# Tuning a helical minibinder against a DUF211 protein

The target was a DUF211 domain-containing protein, or possibly one domain of it. Its binding site spanned several strands, neighboring loops and the end of a helix, mixing nonpolar patches with charged side chains.

Target sequence: MVNQLIHIKRMVIDALKPRETTILDLSKALCLIKGVDEVETTVTEVDVKTETIKLIIKGRDINYEDIVKIMQENSAVIRSVDEINVSKASEETDSLE

Starting binder, 91 residues: NNYYTLEEIEYMLDELNKIANQLDAINDTLKAILKAQEGVEGEDEDVAPPGELTKKQKSTLRSIRQTILLLNYVIRRRIKYLEKQREELLQ

This is the structural model for those sequences.
Amino acid sequence: MVNQLIHIKRMVIDALKPRETTILDLSKALCLIKGVDEVETTVTEVDVKTETIKLIIKGRDINYEDIVKIMQENSAVIRSVDEINVSKASEETDSLE
Amino acid sequence: NNYYTLEEIEYMLDELNKIANQLDAINDTLKAILKAQEGVEGEDEDVAPPGELTKKQKSTLRSIRQTILLLNYVIRRRIKYLEKQREELLQ
């Protein structure tokens, strides 16, 4: 029995990071996740110990749990998922080859 | 209309700054602990060499650091709010 696959193609995430974690390092780590093709990171607010960032993550099949893991490894906190784009897997095997 | 007197604001600011400083100190300690464990990685989540942290213990410390980051953000935004209220009272 084959489940209908729903793929996440794009996510916009509002997050906090420690000031010492660079957006370069965080963005590279996120972009290395399987299924992620592109990461755009913008610093939206700077505070004494933290920075608020906006993450735009694009890909073919984004795994949110992998994003959560990378964020935790970098001491960053997801505050909210502000936008999400999903689609059915059009290349799901039916009766064609 | 302000919800607090100047004396109440000063008291709250003093207490919140103390809490923020304590959170910073805890976070720095956890950072140092995790940095000392960098590159020492066991394969088993529940087993580690003597004197080392397990993968599960490291994950817990990282989760605590995430909580501290959020608390620091919330507390410092509250401090900014109260500083604004103080400024309005002193006009």
């Amino acid at each position: 029995m084959v489940n209908q696959l729903i793929h996440i193609k794009r996510m916009v995430i509002d997050a906090l990071k420690p000031r010492e974690t660079t957006i370069l390092d965080l963005s590279k780590a996120l972009c290395l996740i399987k299924g992620v093709d592109e990461v755009e990171t913008t610093v939206t607010e700077v505070d004494v110990k933290t920075e608020t960032i906006k993450l735009i993550i694009k890909g073919r099949d984004i795994n949110y749990e992998d994003i959560v893991k990378i964020m935790q490894e970098n001491s960053a906190v997801i505050r909210s998922v502000d936008e999400i784009n999903v689609s059915k897997a059009s290349e799901e095997t039916d009766s064609l080859e | 209309n302000n919800y607090y007197t100047l004396e109440e604001i000063e008291y709250m600011l003093d207490e919140l700054n103390k809490i923020a400083n304590q959170l910073d100190a805890i976070n720095d300690t956890l950072k140092a602990i995790l940095k000392a464990q960098e590159g020492v990685e066991g394969e088993d989540e529940d087993v580690a060499p003597p004197g080392e942290l397990t993968k599960k213990q490291k994950s817990t410390l990282r989760s605590i650091r995430q909580t501290i980051l959020l608390l620091n953000y919330v507390i410092r935004r509250r401090i900014k709010y109260l500083e604004k209220q103080r400024e309005e009272l002193l006009q």

All structures and outcomes here were computed, and none was checked by experiment.

The binder's second helix made most of the starting contacts. Its Gln66 and Leu69 lay against target Val77, while its Arg65 and Arg77 formed salt bridges with target Glu20 and Glu45, respectively. The first helix contributed Asp24 and Lys31. Each mutant was built from, and compared with, the best binder so far, called the parent. Edits were carried forward only where a new parent is named.

## 1. Leu70Ile

Leu70Ile left predicted affinity about the same. On the second helix, leucine had only grazed target Leu16, whereas isoleucine rested against target Val77, an apparently even exchange of nonpolar contacts.

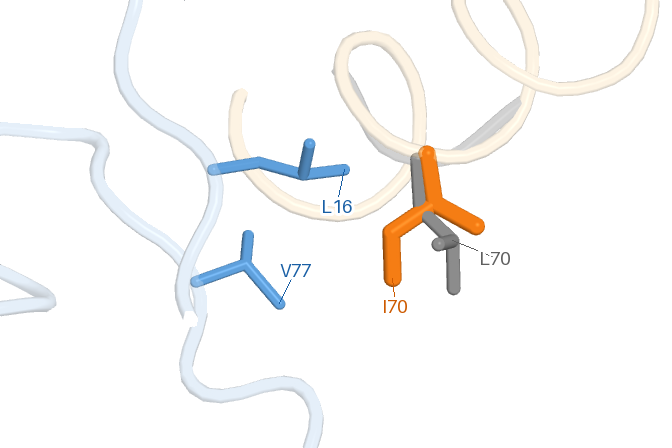
Leu70Ile near target Leu16 and Val77, with the old side chain gray, the new one orange and target residues blue. Throughout, dashed lines are the polar contacts of just the one model drawn; the text counts only contacts that most of the models share.

## 2. Gln66Lys

Predicted affinity fell sharply with Gln66Lys. Glutamine had nestled among target Gln72, Ser75 and Val77 and hydrogen-bonded to the backbone of target Ala76. The mutant could not be placed reliably, suggesting that a longer, charged side chain was a poor substitute for the neutral amide.

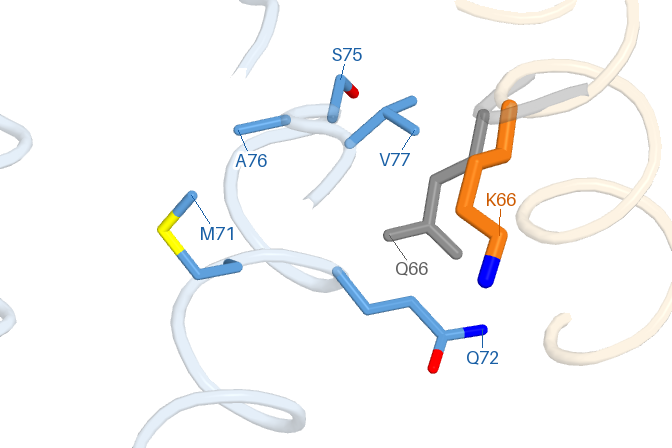
Gln66Lys with target Gln72, Ser75, Ala76 and Val77.

## 3. Lys31Ile

With Lys31Ile, predicted affinity held steady. The first-helix salt bridge to target Glu20 became a simple packing contact. Elsewhere, binder Ser59 and Ser63 gained hydrogen bonds to target Gln72, and binder Arg65 settled against target Ser75, possibly offsetting the loss.

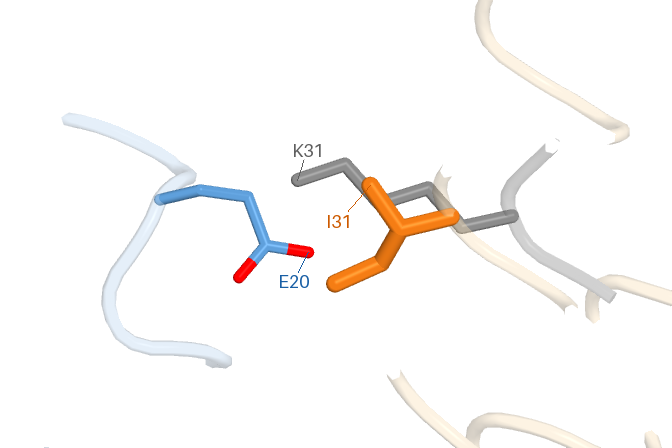
Lys31Ile beside target Glu20.

## 4. Gln66Ile

Gln66Ile was expected to reduce affinity. Isoleucine's side chain cannot reproduce glutamine's hydrogen bond to the target Ala76 backbone, and the binding mode became uncertain. Nonpolar bulk alone seemed insufficient here.

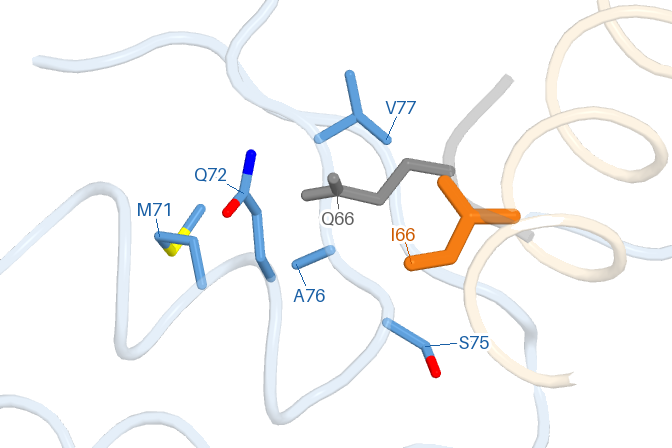
Gln66Ile with target Gln72, Ser75, Ala76 and Val77.

## 5. Leu69Lys

Leu69Lys brought a steep fall in predicted affinity. Leucine had sat in the middle of the interface against target Leu16, Lys17, Pro18, Thr50 and Val77. No dependable complex emerged with lysine, plausibly because burying a charge on this largely nonpolar patch is costly.

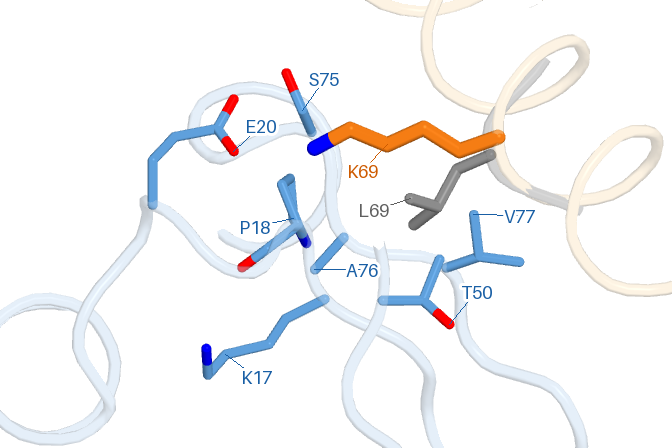
Leu69Lys laid onto the parent's pose, near target Lys17, Pro18, Thr50 and Val77.

## 6. Asp24Ala

Predicted affinity fell with Asp24Ala. Aspartate had reached from the first helix to target Lys49, and the mutant's placement was unclear. Alanine is shorter and uncharged, so it probably gave up a useful attraction to that lysine.

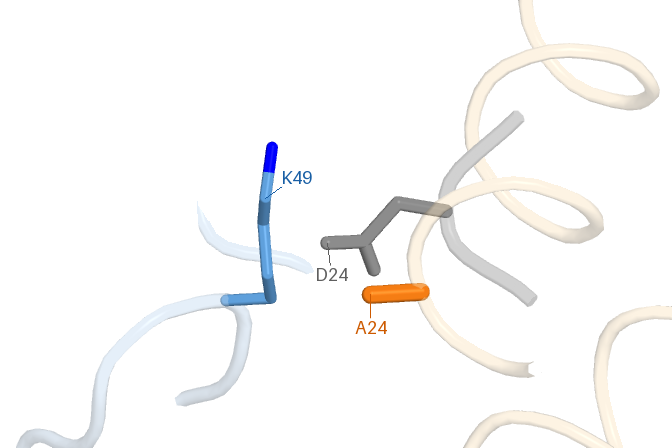
Asp24Ala beside target Lys49.

## 7. Arg62Lys

Arg62Lys made little difference to predicted affinity. Arginine, early in the second helix, had leaned on target Gln72 and Glu73. Lysine kept the first contact and formed a salt bridge with the glutamate, but exposed charge pairs often add little because water competes for both partners.

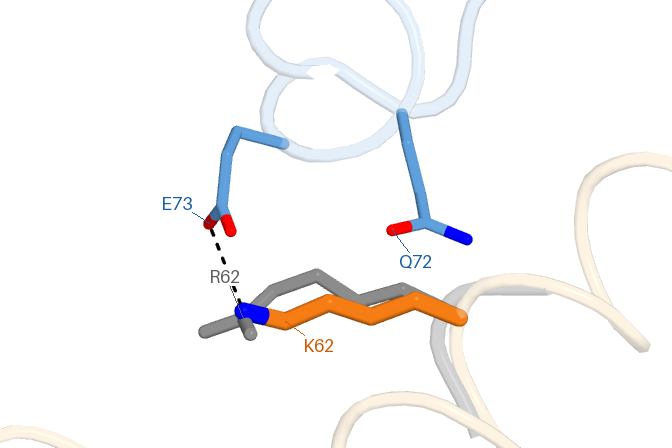
Arg62Lys with target Gln72 and Glu73.

## 8. Leu69Tyr

Predicted affinity rose with Leu69Tyr, and this mutant became the parent. Tyrosine kept leucine's contacts with target Pro18 and Thr50, trading the others for packing against target Ser75 and a hydrogen bond to target Glu20. A ring tipped with a hydroxyl seemed well suited to a nonpolar patch with an acidic rim.

Binder Ser59 also gained a hydrogen bond to target Gln72, and binder Tyr73 switched its hydrogen bond from target Arg79 to target Glu45.

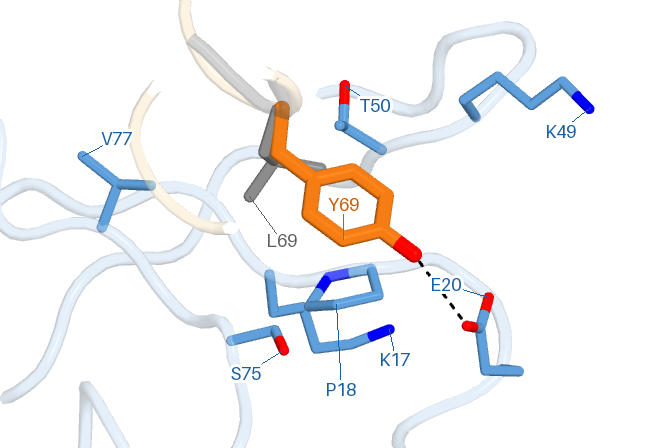
Leu69Tyr among target Pro18, Glu20, Thr50 and Ser75.

## 9. Asp24Glu + Gln66Asn

Asp24Glu + Gln66Asn was expected to reduce affinity greatly. In the parent, Asp24 had formed a salt bridge with target Lys49, and Gln66 still bonded to the target Ala76 backbone. The mutant had no trustworthy bound structure. Both edits preserved chemistry but altered length, hinting that reach mattered at one or both positions.

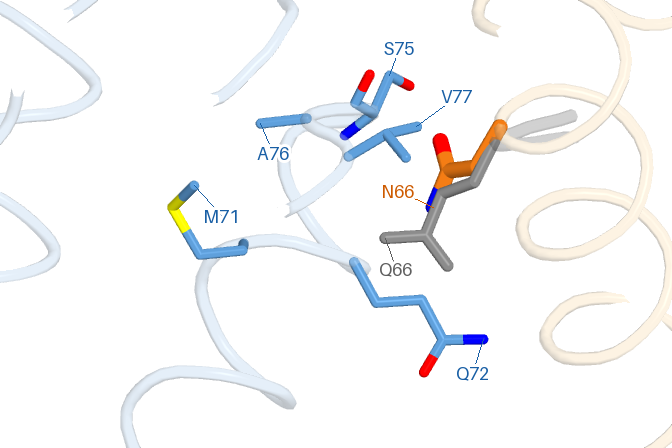
The Gln66Asn edit with target Gln72, Ser75, Ala76 and Val77.

## 10. Tyr69Leu + Asn72Asp

With Tyr69Leu + Asn72Asp, predicted affinity fell. Leucine still touched target Pro18 and Thr50 but lost target Ser75 and the bond to target Glu20. Binder Asn72 had rested on target Lys49, which aspartate scarcely reached despite its opposite charge. The hydrogen-bond changes at binder Ser59 and Tyr73 were also reversed. Removing tyrosine probably contributed, leaving the aspartate's effect unresolved.

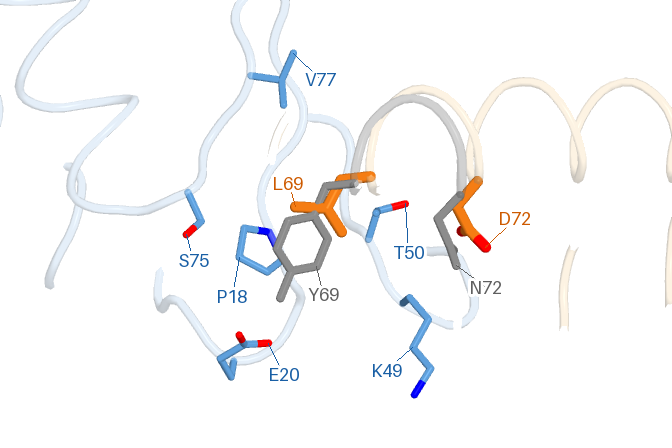
Tyr69Leu + Asn72Asp near target Pro18, Glu20, Lys49 and Thr50.

## 11. Tyr69Phe + Arg76Lys

Predicted affinity fell a long way with Tyr69Phe + Arg76Lys. Phenylalanine lacks the hydroxyl that had bonded to target Glu20, and lysine offers less surface than the arginine that had covered target Val48. The complex was too uncertain to interpret, and either edit could have been responsible.

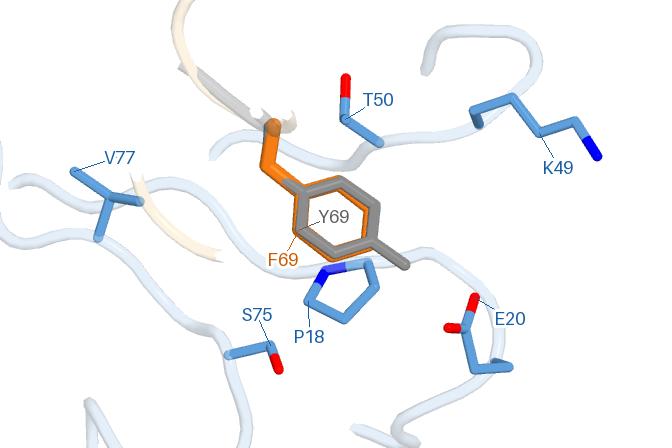
The Tyr69Phe edit among target Pro18, Glu20, Thr50 and Ser75.

## 12. Arg62Val + Arg77Ile

Arg62Val + Arg77Ile was expected to reduce affinity severely. Binder Arg62 had touched target Gln72, while binder Arg77 had paired with target Glu45, and no convincing arrangement remained. The missing salt bridge could explain this, as could placing two beta-branched residues in one helix.

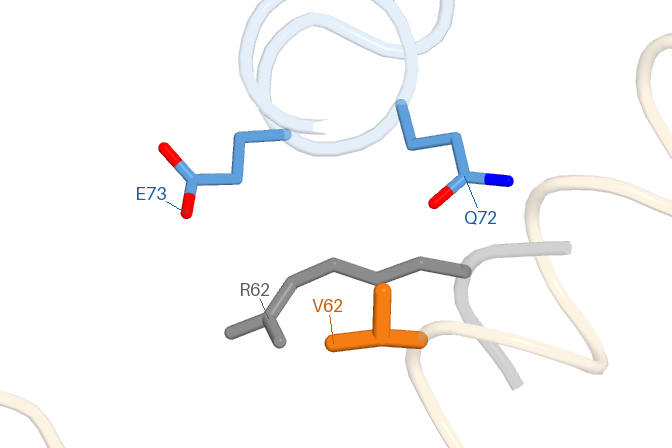
The Arg62Val edit with target Gln72 and Glu73.

## 13. Lys80Arg

Predicted affinity was essentially unchanged by Lys80Arg. Near the far end of the second helix, both side chains formed a salt bridge with target Asp47, so either positive group appeared to serve.

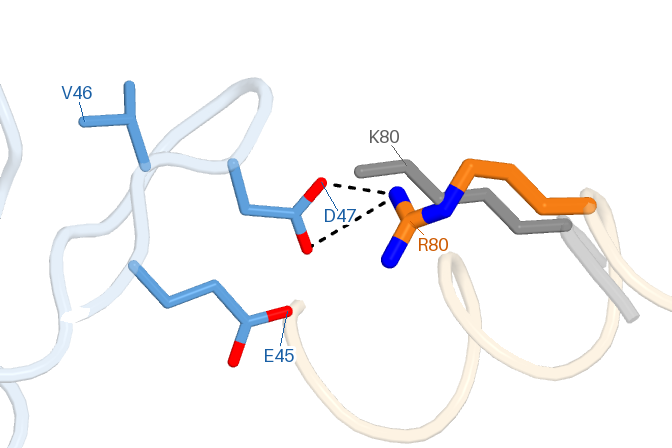
Lys80Arg near target Glu45, Val46 and Asp47.

## 14. Arg62Leu

Arg62Leu was expected to enhance affinity, making this mutant the new parent. Leucine lay against target Gln72 just as arginine had, so the contacts did not explain the gain. A less flexible, helix-friendly side chain may have provided that packing at lower cost.

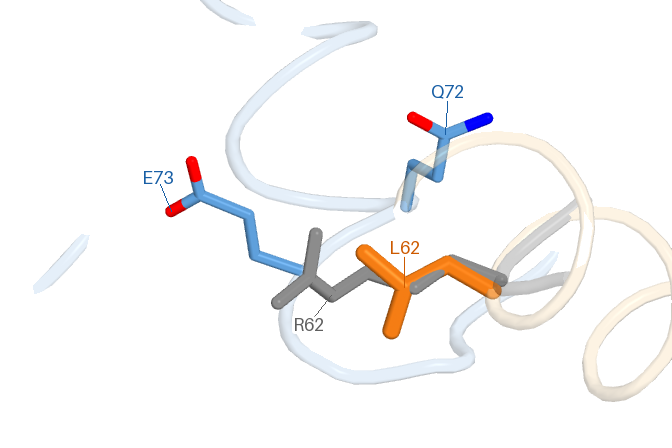
Arg62Leu with target Gln72 and Glu73.

## 15. Tyr69Gly

After Tyr69Gly, predicted affinity fell dramatically. Glycine removed the side chain that had covered target Pro18, Thr50 and Ser75 and bonded to target Glu20, and the binder's position became doubtful. It likely left a central gap and may also have loosened the helix.

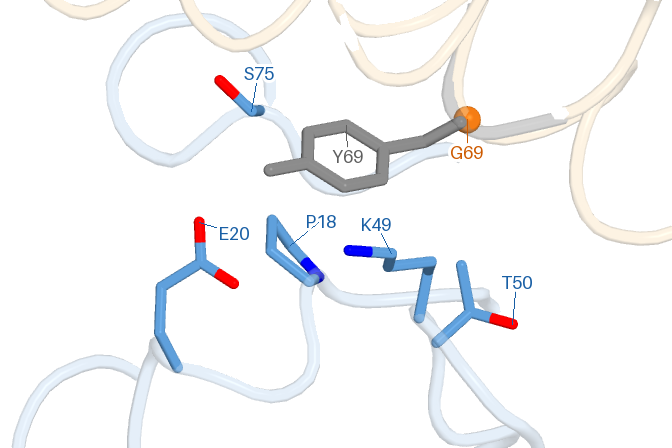
Tyr69Gly laid onto the parent's pose, near target Pro18, Glu20, Thr50 and Ser75.

## 16. Asn72Val

Predicted affinity fell with Asn72Val. Asparagine had touched target Lys49, whereas valine found no consistent partner. Its short, branched shape may have kept it from reaching that loop.

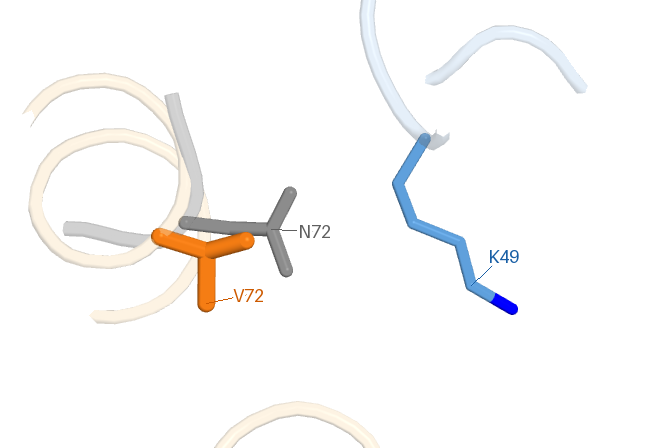
Asn72Val beside target Lys49.

## 17. Arg65Tyr

Arg65Tyr was expected to reduce affinity drastically. Arginine had hydrogen-bonded to target Ser75, and the mutant gave no reliable binding geometry. A rigid ring may have fitted poorly, and losing a positive charge near target Glu20 could also have hurt.

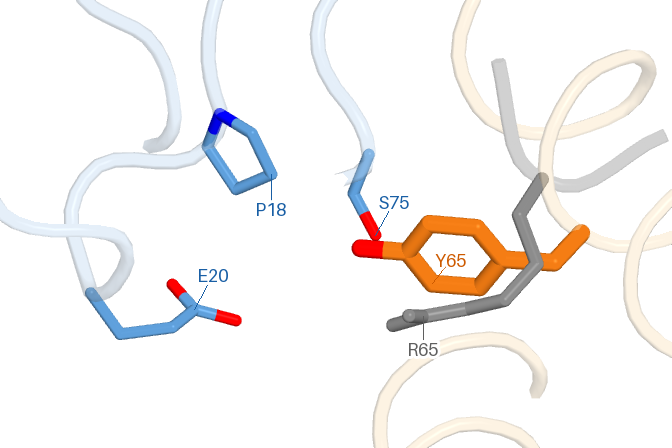
Arg65Tyr with target Pro18, Glu20 and Ser75.

## 18. Asn72Tyr + Arg76Tyr

With Asn72Tyr + Arg76Tyr, predicted affinity rose, and the mutant took over as parent. Binder Tyr72 kept asparagine's contact with target Lys49, while binder Tyr76 covered both target Val48 and Lys49, where arginine had reached only the valine. Binder Arg65 also gained packing against target Ser75. Broad rings plausibly suited the loop's valine and the hydrocarbon stretch of its lysine, though neither edit was tested alone.

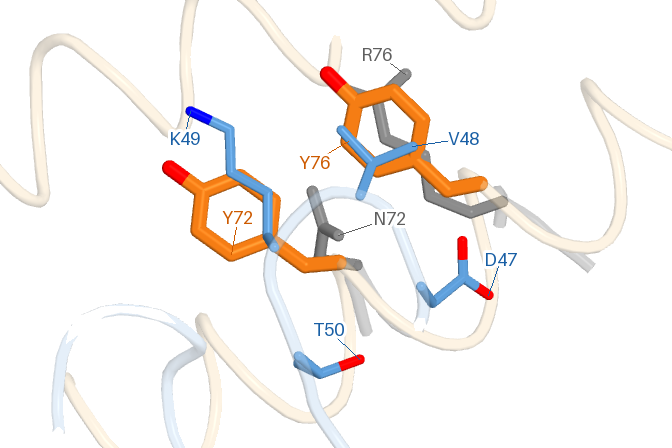
Asn72Tyr + Arg76Tyr along target Asp47, Val48, Lys49 and Thr50.

## 19. Arg77His

Arg77His left predicted affinity roughly level. Arginine's salt bridge with target Glu45 gave way to hydrogen bonds with target Glu45 and Asp47, apparently a comparable way to engage this acidic edge.

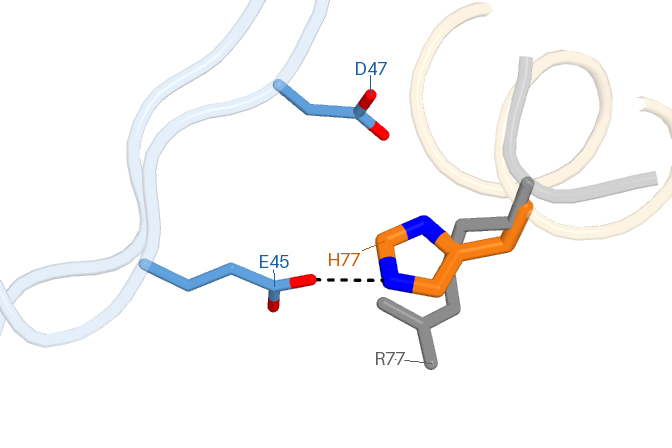
Arg77His with target Glu45 and Asp47.

## The final design

Mutant 18 was the best overall. It differed from the start by Arg62Leu + Leu69Tyr + Asn72Tyr + Arg76Tyr, had far higher predicted affinity, and formed a confidently modelled interface.

Final sequence: NNYYTLEEIEYMLDELNKIANQLDAINDTLKAILKAQEGVEGEDEDVAPPGELTKKQKSTLLSIRQTIYLLYYVIYRRIKYLEKQREELLQ

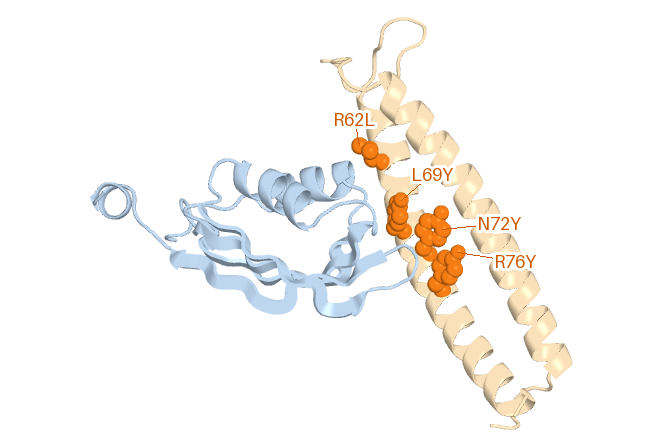
The final complex, with the target pale blue, the binder pale orange and side chains that differ from the start as orange spheres.

## What this target wants

The predictions favored a helix combining broad packing surfaces with well-placed polar groups. At its center, binder Gln66 bonded to the target Ala76 backbone, and binder Tyr69 covered target Pro18 and Thr50 while reaching target Glu20. On one side, leucine was preferred at binder position 62 against the target helix, as was arginine at 65 beside target Ser75. On the other, paired tyrosines at binder positions 72 and 76 covered the loop bearing target Val48 and Lys49. Binder Tyr73 rested on target Leu16 but was never varied.

Around the edges, the predictions favored complementary partners: aspartate at binder position 24 for target Lys49, arginine or histidine at 77 for target Glu45, and lysine or arginine at 80 for target Asp47. Binder positions 31 and 70 tolerated isoleucine.

The binder edits predicted to be worth avoiding were lysine or isoleucine at 66, lysine or glycine at 69, tyrosine at 65, alanine at 24 and valine at 72. Even conservative pairs of edits fared badly, suggesting that length and shape mattered alongside chemical class.